# Reshaping an antibody against ribosomal protein eS24

The target was small ribosomal subunit protein eS24: MDIDIIEEDENPMLHRTDVRFEVVHDEATPSRLSVRDSLAATLNKDAEEVVIHKLDTKFGMRKTVGYAKVYDNPEYARDVEQDHMLERNKIVADGEEEAEEA

The starting antibody Fv, numbered sequentially along each chain, was: VH: EVQLVESGGGLVKPGGSLRLSCAASGFTFSKYLMHWVRQTPEKRLEWVATISPDGNKTYFPDSVKGRFTISRDNAKNSLYLQMNSLRAEDTAVYYCARDDIGALLRGDDDSSVWGQGTTVTVSS VL: DIVMTQTPLSLSVTPGQPASISCKSSQRVQDWDGNYFLNWYLQKPGQSPQLLIYYASNRFSGVPDRFSGSGSGTDFTLKISRVEAEDVGVYYCMQLLRVPFTFGGGTKVEIK

Predicted starting complex, target first:
């Protein structure tokens, strides 16, 4: 899949950048985590710093428009994001991170 | 106990430069995102600059970008604003602020503190 | 830039009566989760601004419960259920979703 960044808006008070992007894909609509990992690689960020909020596939097209919040570190994402959003992005479910922080 | 004290304000001619300082005490300065906010003579509040806790990211509105520089020295618990090419519209009271909404969400209930301000007057 | 418009510009209130201040943003200040990135500050006479409300409706530590914030979309309201003498000053809203961060023009609250 190819990821094109459409817009980046920094929000320093929340330690993040809001990103609108487009995914061009040849096959089925990509998974949220597949998009997250590709976007993180494109932005040179860790996967746990990237929270996918919306993916909207255009009717009859092999394009998906997305909206993500990209944090300066994973702790800020956990502080700001709702639990269900963290779970969808595999952030809250990482008990290993919490145990390693202790 | 948590305290922010600004200094370095004064009268300066257009095109001049001025360096503001903010001394922080009563908290772990290096943990917090820090800001400069100014208040014009008309009592409007304007965000001026933000710096990340480690000092590696800085942010400015277009009105001061390229003219102002924000920096911090975490070893000295100090925040700085270097103002160059000053204009009459830069006349204001300049506040140093710890206003880190991310820290509030982490449960740091003392994460919004503003200093008393220092006055900058740019007059020809 | 997101323009924040406050009304009224000034408000004269009999002690013990309610007060209501409006803040309207030129664009939504809401993220995908439904969180509103809007703060309210009070600047008492001779003092620096102090945080009252964050995320549109959360009271900052130590803020009396007579202060409440509400709103949705682009329309936000700060309410004071019973105004006291210590509530005199200028109230500002601020959006913190988009750089540049922007404040409303302020609302002066006085006791009559």

Every structure and change in binding that follows was predicted, not measured.

## Trial 1: VH R106->P / VL W32->F

We began with two changes at once. VH R106, in CDR-H3, had formed a salt bridge with target D79, while VL W32, in CDR-L1, had rested against target K54 and Y67. With proline and phenylalanine in their places, the variant came out behind the starting design in the prediction. It had no reliable pose, so we could not read its new contacts.

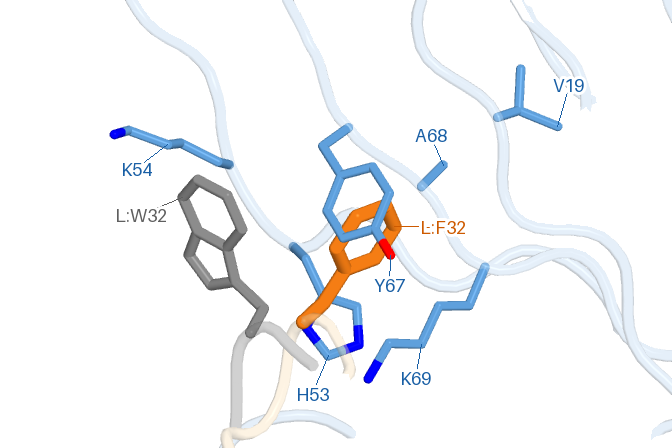
VL W32->F laid onto the earlier pose, with the old side chain gray, the new one orange, and target residues including H53, K54 and Y67 blue. In every panel, a dashed line is a polar contact in that particular model; the discussion ignores those that don't recur across predictions.

## Trial 2: VH R106->P

What about the proline alone, replacing the arginine that had paired with target D79? This was computed to be unfavorable, and the starting design stayed. The pose was again uncertain, but proline cannot form a salt bridge, and its rigid backbone may also have distorted the loop.

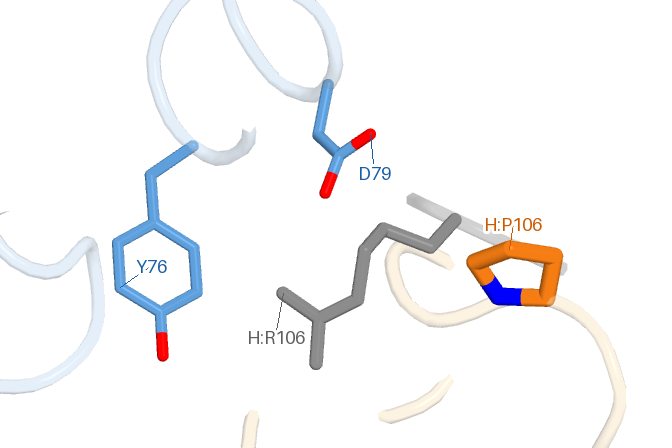
VH R106->P laid onto the earlier pose, beside target Y76 and D79.

## Trial 3: VH L33->W

In CDR-H1, VH L33 had nestled against target M13 and H15. Putting tryptophan there was expected to hurt, and the change was dropped. No dependable pose emerged, so we could only suspect that the ring was too bulky for the space.

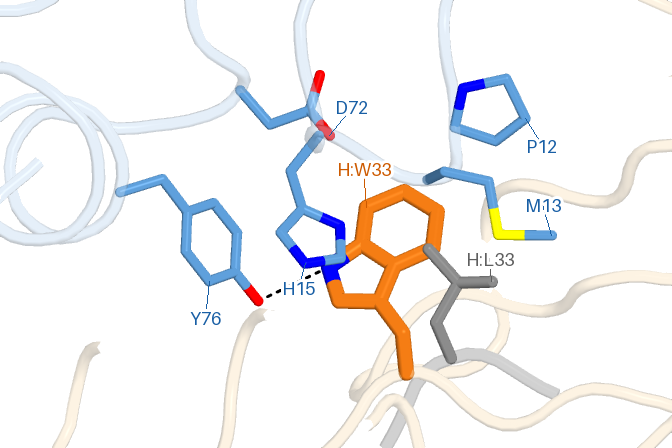
VH L33->W near target M13, H15 and Y76.

## Trial 4: VH D99->L / VH R106->K

Both changes fell in CDR-H3, where VH D99 had only grazed target M13 and VH R106 had held target D79. The pair made a better predicted binder and became the best design so far.

VH L99 still hardly reached target M13. VH K106, however, lay against target D79, hydrogen-bonded to the backbone of R78 and E81, and formed a salt bridge with D83. Lysine's compact charged tip probably suited this cluster of oxygens, although neither change was tested alone.

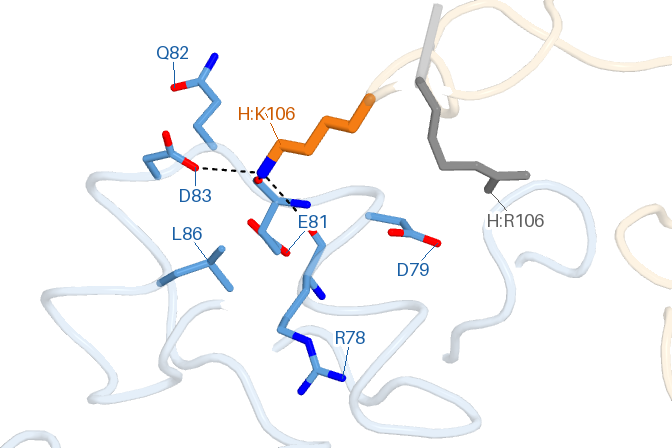
VH R106->K among target R78, D79, E81 and D83, with the old binder laid onto the new pose.

## Trial 5: VH L105->I

Next door, VH L105 had made no lasting contact with the target. Its isomer, isoleucine, came out ahead in the prediction and was carried forward. The new side chain touched target L14 and V80, suggesting that branching closer to the backbone brought the same hydrophobic bulk within their reach.

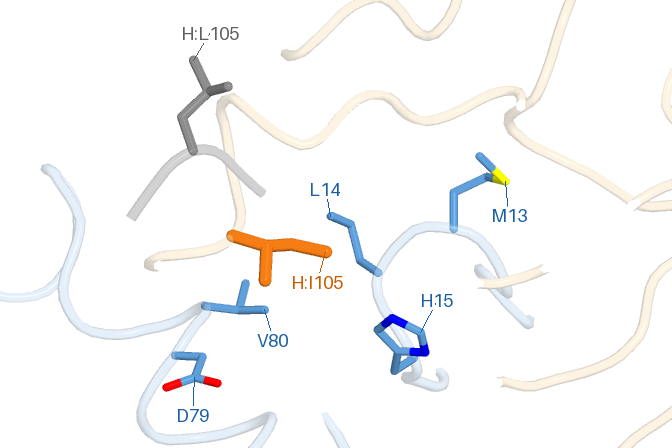
VH L105->I near target L14 and V80, with the old binder laid onto the new pose.

## Trial 6: VH P53->Y

Over in CDR-H2, VH P53 had leaned on target H15. Tyrosine was computed to be strongly unfavorable and was not kept. Yet it hydrogen-bonded to target N73 and touched Y76, which also gained a hydrogen bond with the VH K31 backbone. Those additions apparently could not replace proline's fit against target H15, or its hold on the loop's shape.

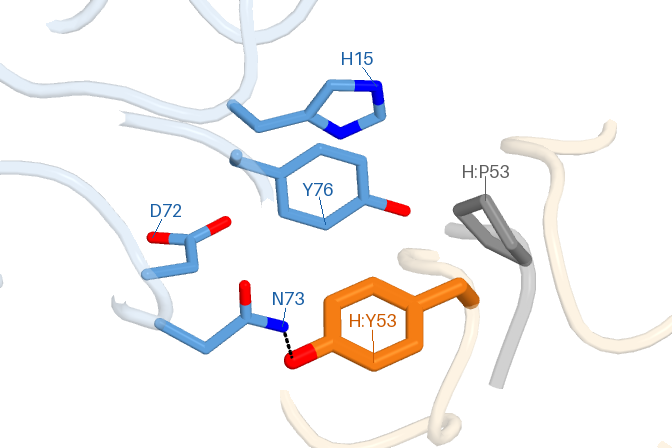
VH P53->Y with target H15, N73 and Y76.

## Trial 7: VH I105->S

Here a small, polar serine replaced the isoleucine that had met target L14 and V80. The result was a poorer predicted binder, so isoleucine stayed. Serine found no steady partner, and neighboring VH K106 lost its backbone hydrogen bond with target D79. Hydrophobic packing here may therefore have steadied the adjoining loop too.

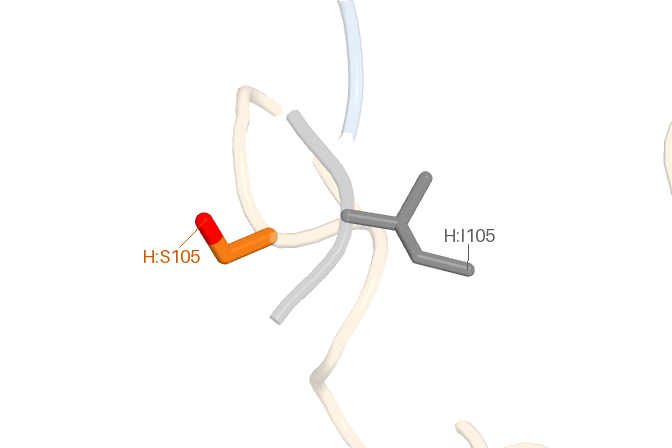
VH I105->S, with the old binder laid onto the new pose and no target residue near enough to draw.

## Trial 8: VH I101->V / VL F37->Y

VH I101 had touched target M13, and VL F37 had sat against target N11 and L14. Trimming the first and adding a hydroxyl to the second left the prediction about level, and neither change was adopted. Valine lost steady contact, while tyrosine kept the ring's packing and hydrogen-bonded to target N11. A loss and a gain may have canceled, or both may have mattered little.

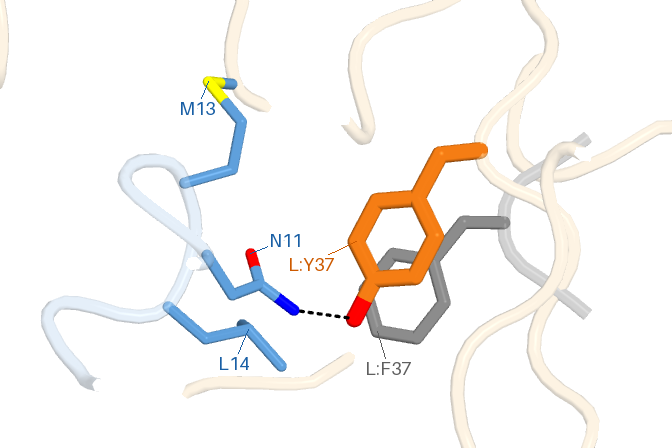
VL F37->Y beside target N11, M13 and L14.

## Trial 9: VL F37->H

The same phenylalanine, still against target N11 and L14, now became histidine. This variant came out behind the best design so far in the prediction. Histidine retained only target L14, and VL D31 lost its salt bridge with target R16. The smaller, more polar ring probably covered this patch less well than a six-membered one.

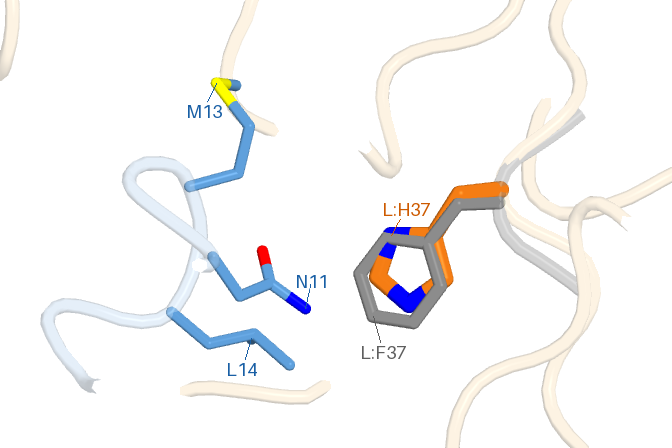
VL F37->H beside target N11, M13 and L14.

## Trial 10: VL R98->Q

In CDR-L3, VL R98 had formed a salt bridge with target D9. Uncharged glutamine was computed to be roughly neutral, and arginine remained. Glutamine made no persistent contact, so the contacts did not explain why losing the bridge cost so little.

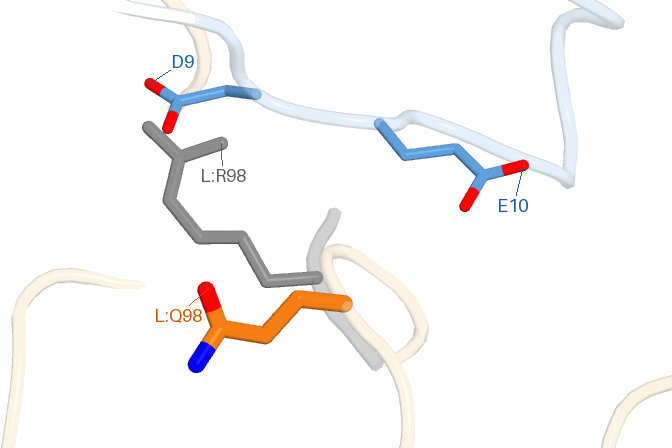
VL R98->Q near target D9 and E10.

## Trial 11: VL L97->V / VL R98->L

VL L97 had brushed target E10, N11 and P12, beside the arginine paired with target D9. Changing both was expected to hurt badly, and the pair was discarded. Valine only skimmed target E10, and the new leucine had no stable contact. A hydrophobic side chain may have suited this acidic stretch less than glutamine had, or valine may have disturbed the loop.

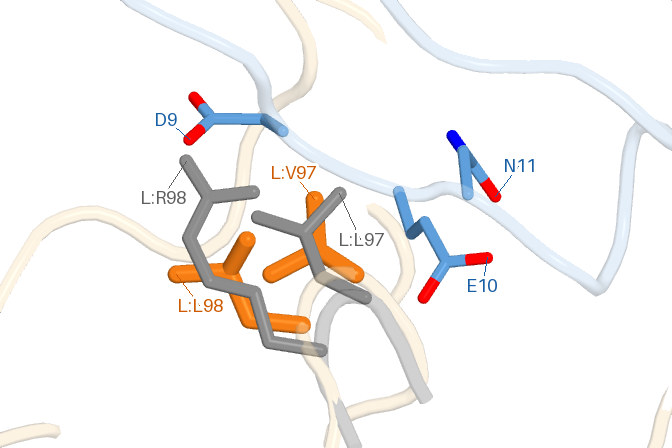
VL L97->V / VL R98->L with target D9, E10 and N11.

## Trial 12: VL D31->R

This change reversed the charge of VL D31, the salt-bridge partner of target R16. It gave a much poorer predicted binder, so aspartate stayed.

The arginine bridged to target D9 and D18 and touched N11, but sat close to the positive R16. VL W32 shifted from target V19 and R20 to H53 and K69, and VH I105 lost target L14. Repulsion and disturbed packing likely outweighed the new bridges.

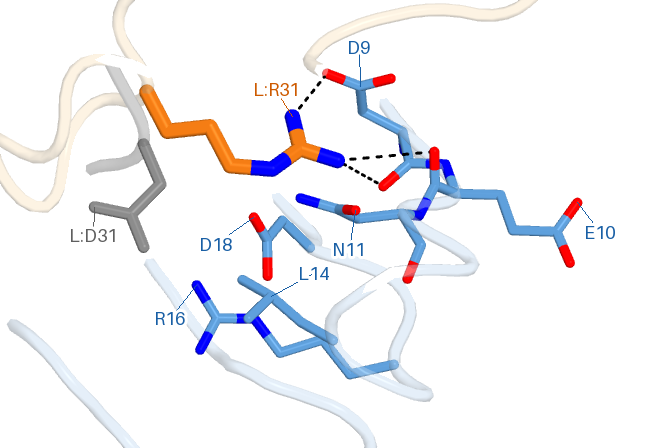
VL D31->R among target D9, N11, R16 and D18.

## Trial 13: VL V99->T

VL V99 had rested on target P12, and threonine offered nearly the same shape with a hydroxyl replacing a methyl. The change was expected to help, and it joined the best design so far.

Threonine kept that contact. Farther away, VL W32 gained target H53, A68 and K69 while releasing R20. The benefit may have been indirect, although a similar tryptophan shift had not rescued trial 12.

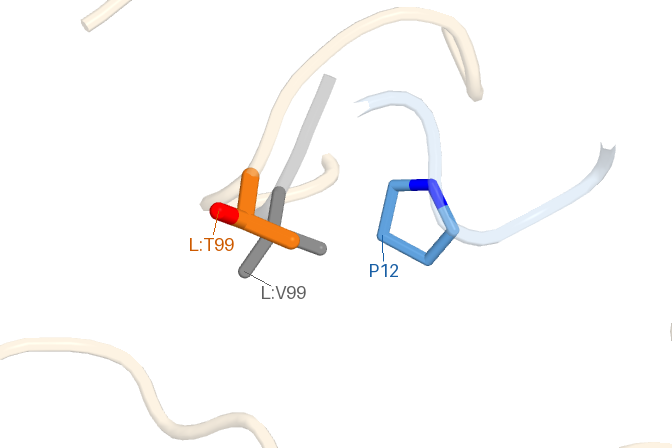
VL V99->T beside target P12.

## Trial 14: VH K106->R / VL F101->M

VH K106 had engaged target D83 and the backbone of R78 and D79, while VL F101 had covered target P12 and M13. Together, these changes came out far behind in the prediction and were dropped.

Arginine touched target D79 and hydrogen-bonded to the E81 backbone but missed D83, and methionine kept only target M13. VH K57 and VH Y59 also lost their bonds to target E10, and VH I105 left target L14. Either change could have caused this wider loosening.

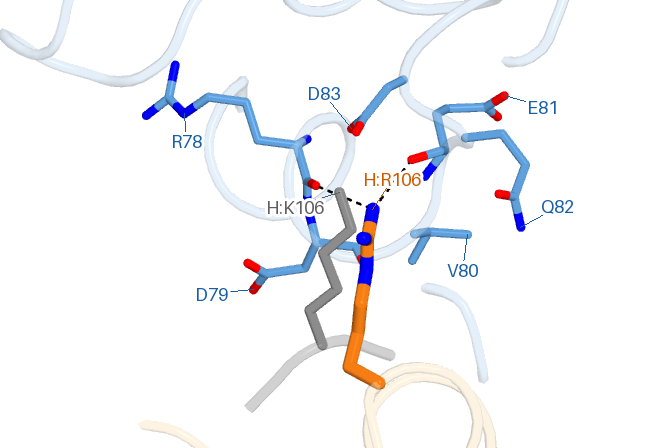
VH K106->R with target R78, D79, E81 and D83.

## Trial 15: VL R98->Q

Glutamine returned, now in the design carrying VL T99, where VL R98 had bridged to target D9 and D18 and hydrogen-bonded to the E10 backbone. This time it was computed to be unfavorable, and arginine stayed. Glutamine scarcely reached target E10, and VL W32 lost target D18, H53 and A68. The same change probably cost more because arginine had been doing more.

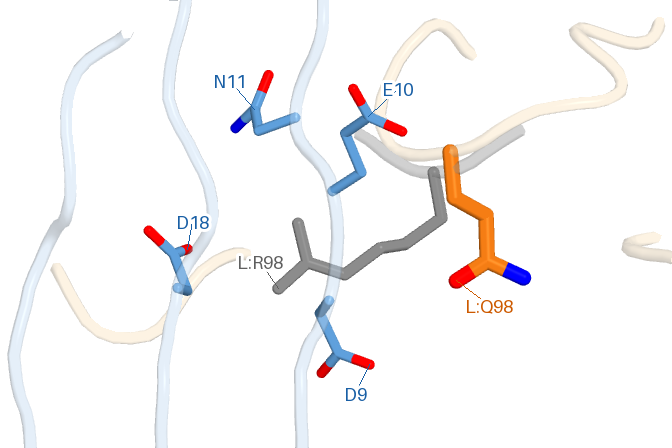
VL R98->Q near target D9, E10 and D18.

## Trial 16: VH K57->H

In CDR-H2, VH K57 had formed salt bridges with target E10 and D72. Histidine made a far poorer predicted binder and was set aside. It still touched target D72 but bridged to neither acid, presumably because it was shorter and mostly uncharged. Among other shifts, VH I105 lost target V80 and VL W32 lost target A68.

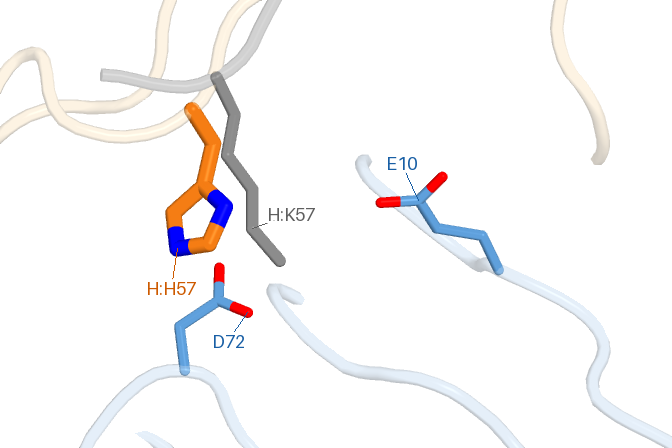
VH K57->H with target E10 and D72.

## Trial 17: VH L33->S / VH I101->W

Both old residues had pressed on target M13, and VH L33 had also touched target H15. Shrinking one while enlarging the other was expected to hurt severely, and neither change was kept.

Serine hydrogen-bonded to target H15, while tryptophan hardly met M13. VH L104 picked up target M13, among other new contacts, but VH I105 lost target L14 and V80. Disrupted hydrophobic packing was the likely cause, though we could not separate the two changes.

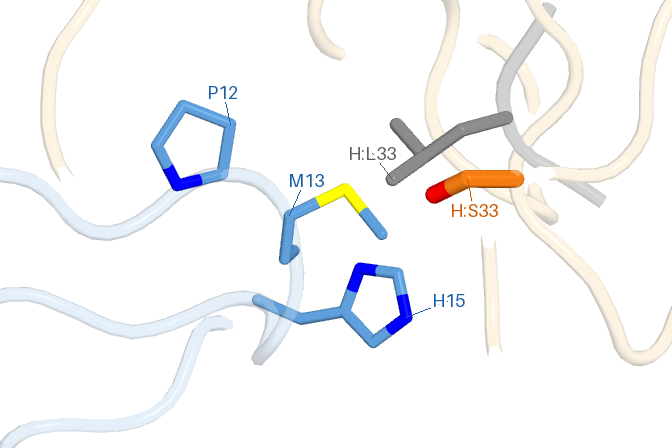
VH L33->S near target P12, M13 and H15.

## What this target wanted

The best design overall came from trial 13: VH: EVQLVESGGGLVKPGGSLRLSCAASGFTFSKYLMHWVRQTPEKRLEWVATISPDGNKTYFPDSVKGRFTISRDNAKNSLYLQMNSLRAEDTAVYYCARLDIGALIKGDDDSSVWGQGTTVTVSS VL: DIVMTQTPLSLSVTPGQPASISCKSSQRVQDWDGNYFLNWYLQKPGQSPQLLIYYASNRFSGVPDRFSGSGSGTDFTLKISRVEAEDVGVYYCMQLLRTPFTFGGGTKVEIK

It carried VH D99->L / VH L105->I / VH R106->K / VL V99->T. It was a far better predicted binder than the start, with a confidently modelled interface.

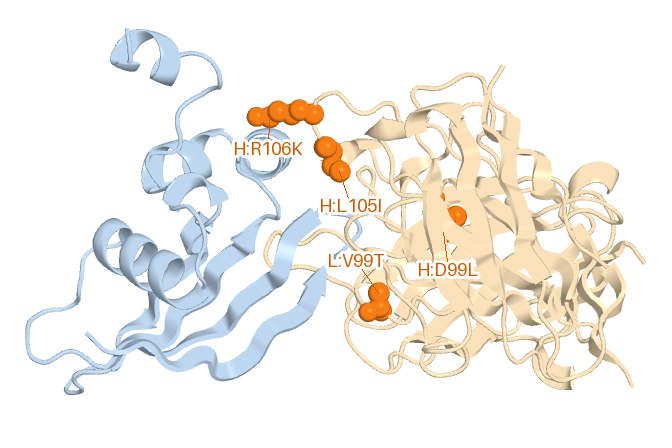
The whole final complex, with the target pale blue, the binder pale orange and the changed side chains as orange spheres.

So what did the predictions favor? Around target P12, M13, L14 and H15, they favored well-fitted hydrophobic side chains: VH L33, P53 and I105, with aromatic rings at VL 37 and 101. Threonine suited VL 99, and VL W32 spread across the target strands around H53 and Y67.

Around that core, they favored complementary charges: VH K57 for target E10 and D72, VH K106 for target D83 and the nearby backbone, VL R98 for target D9 and D18, and VL D31 for target R16.

They argued against bulky rings at VH 33 or 53, proline at VH 106, small polar replacements in the hydrophobic patch, and a positive charge beside target R16. New hydrogen bonds or salt bridges were often not enough in the predictions when existing packing was lost along the way.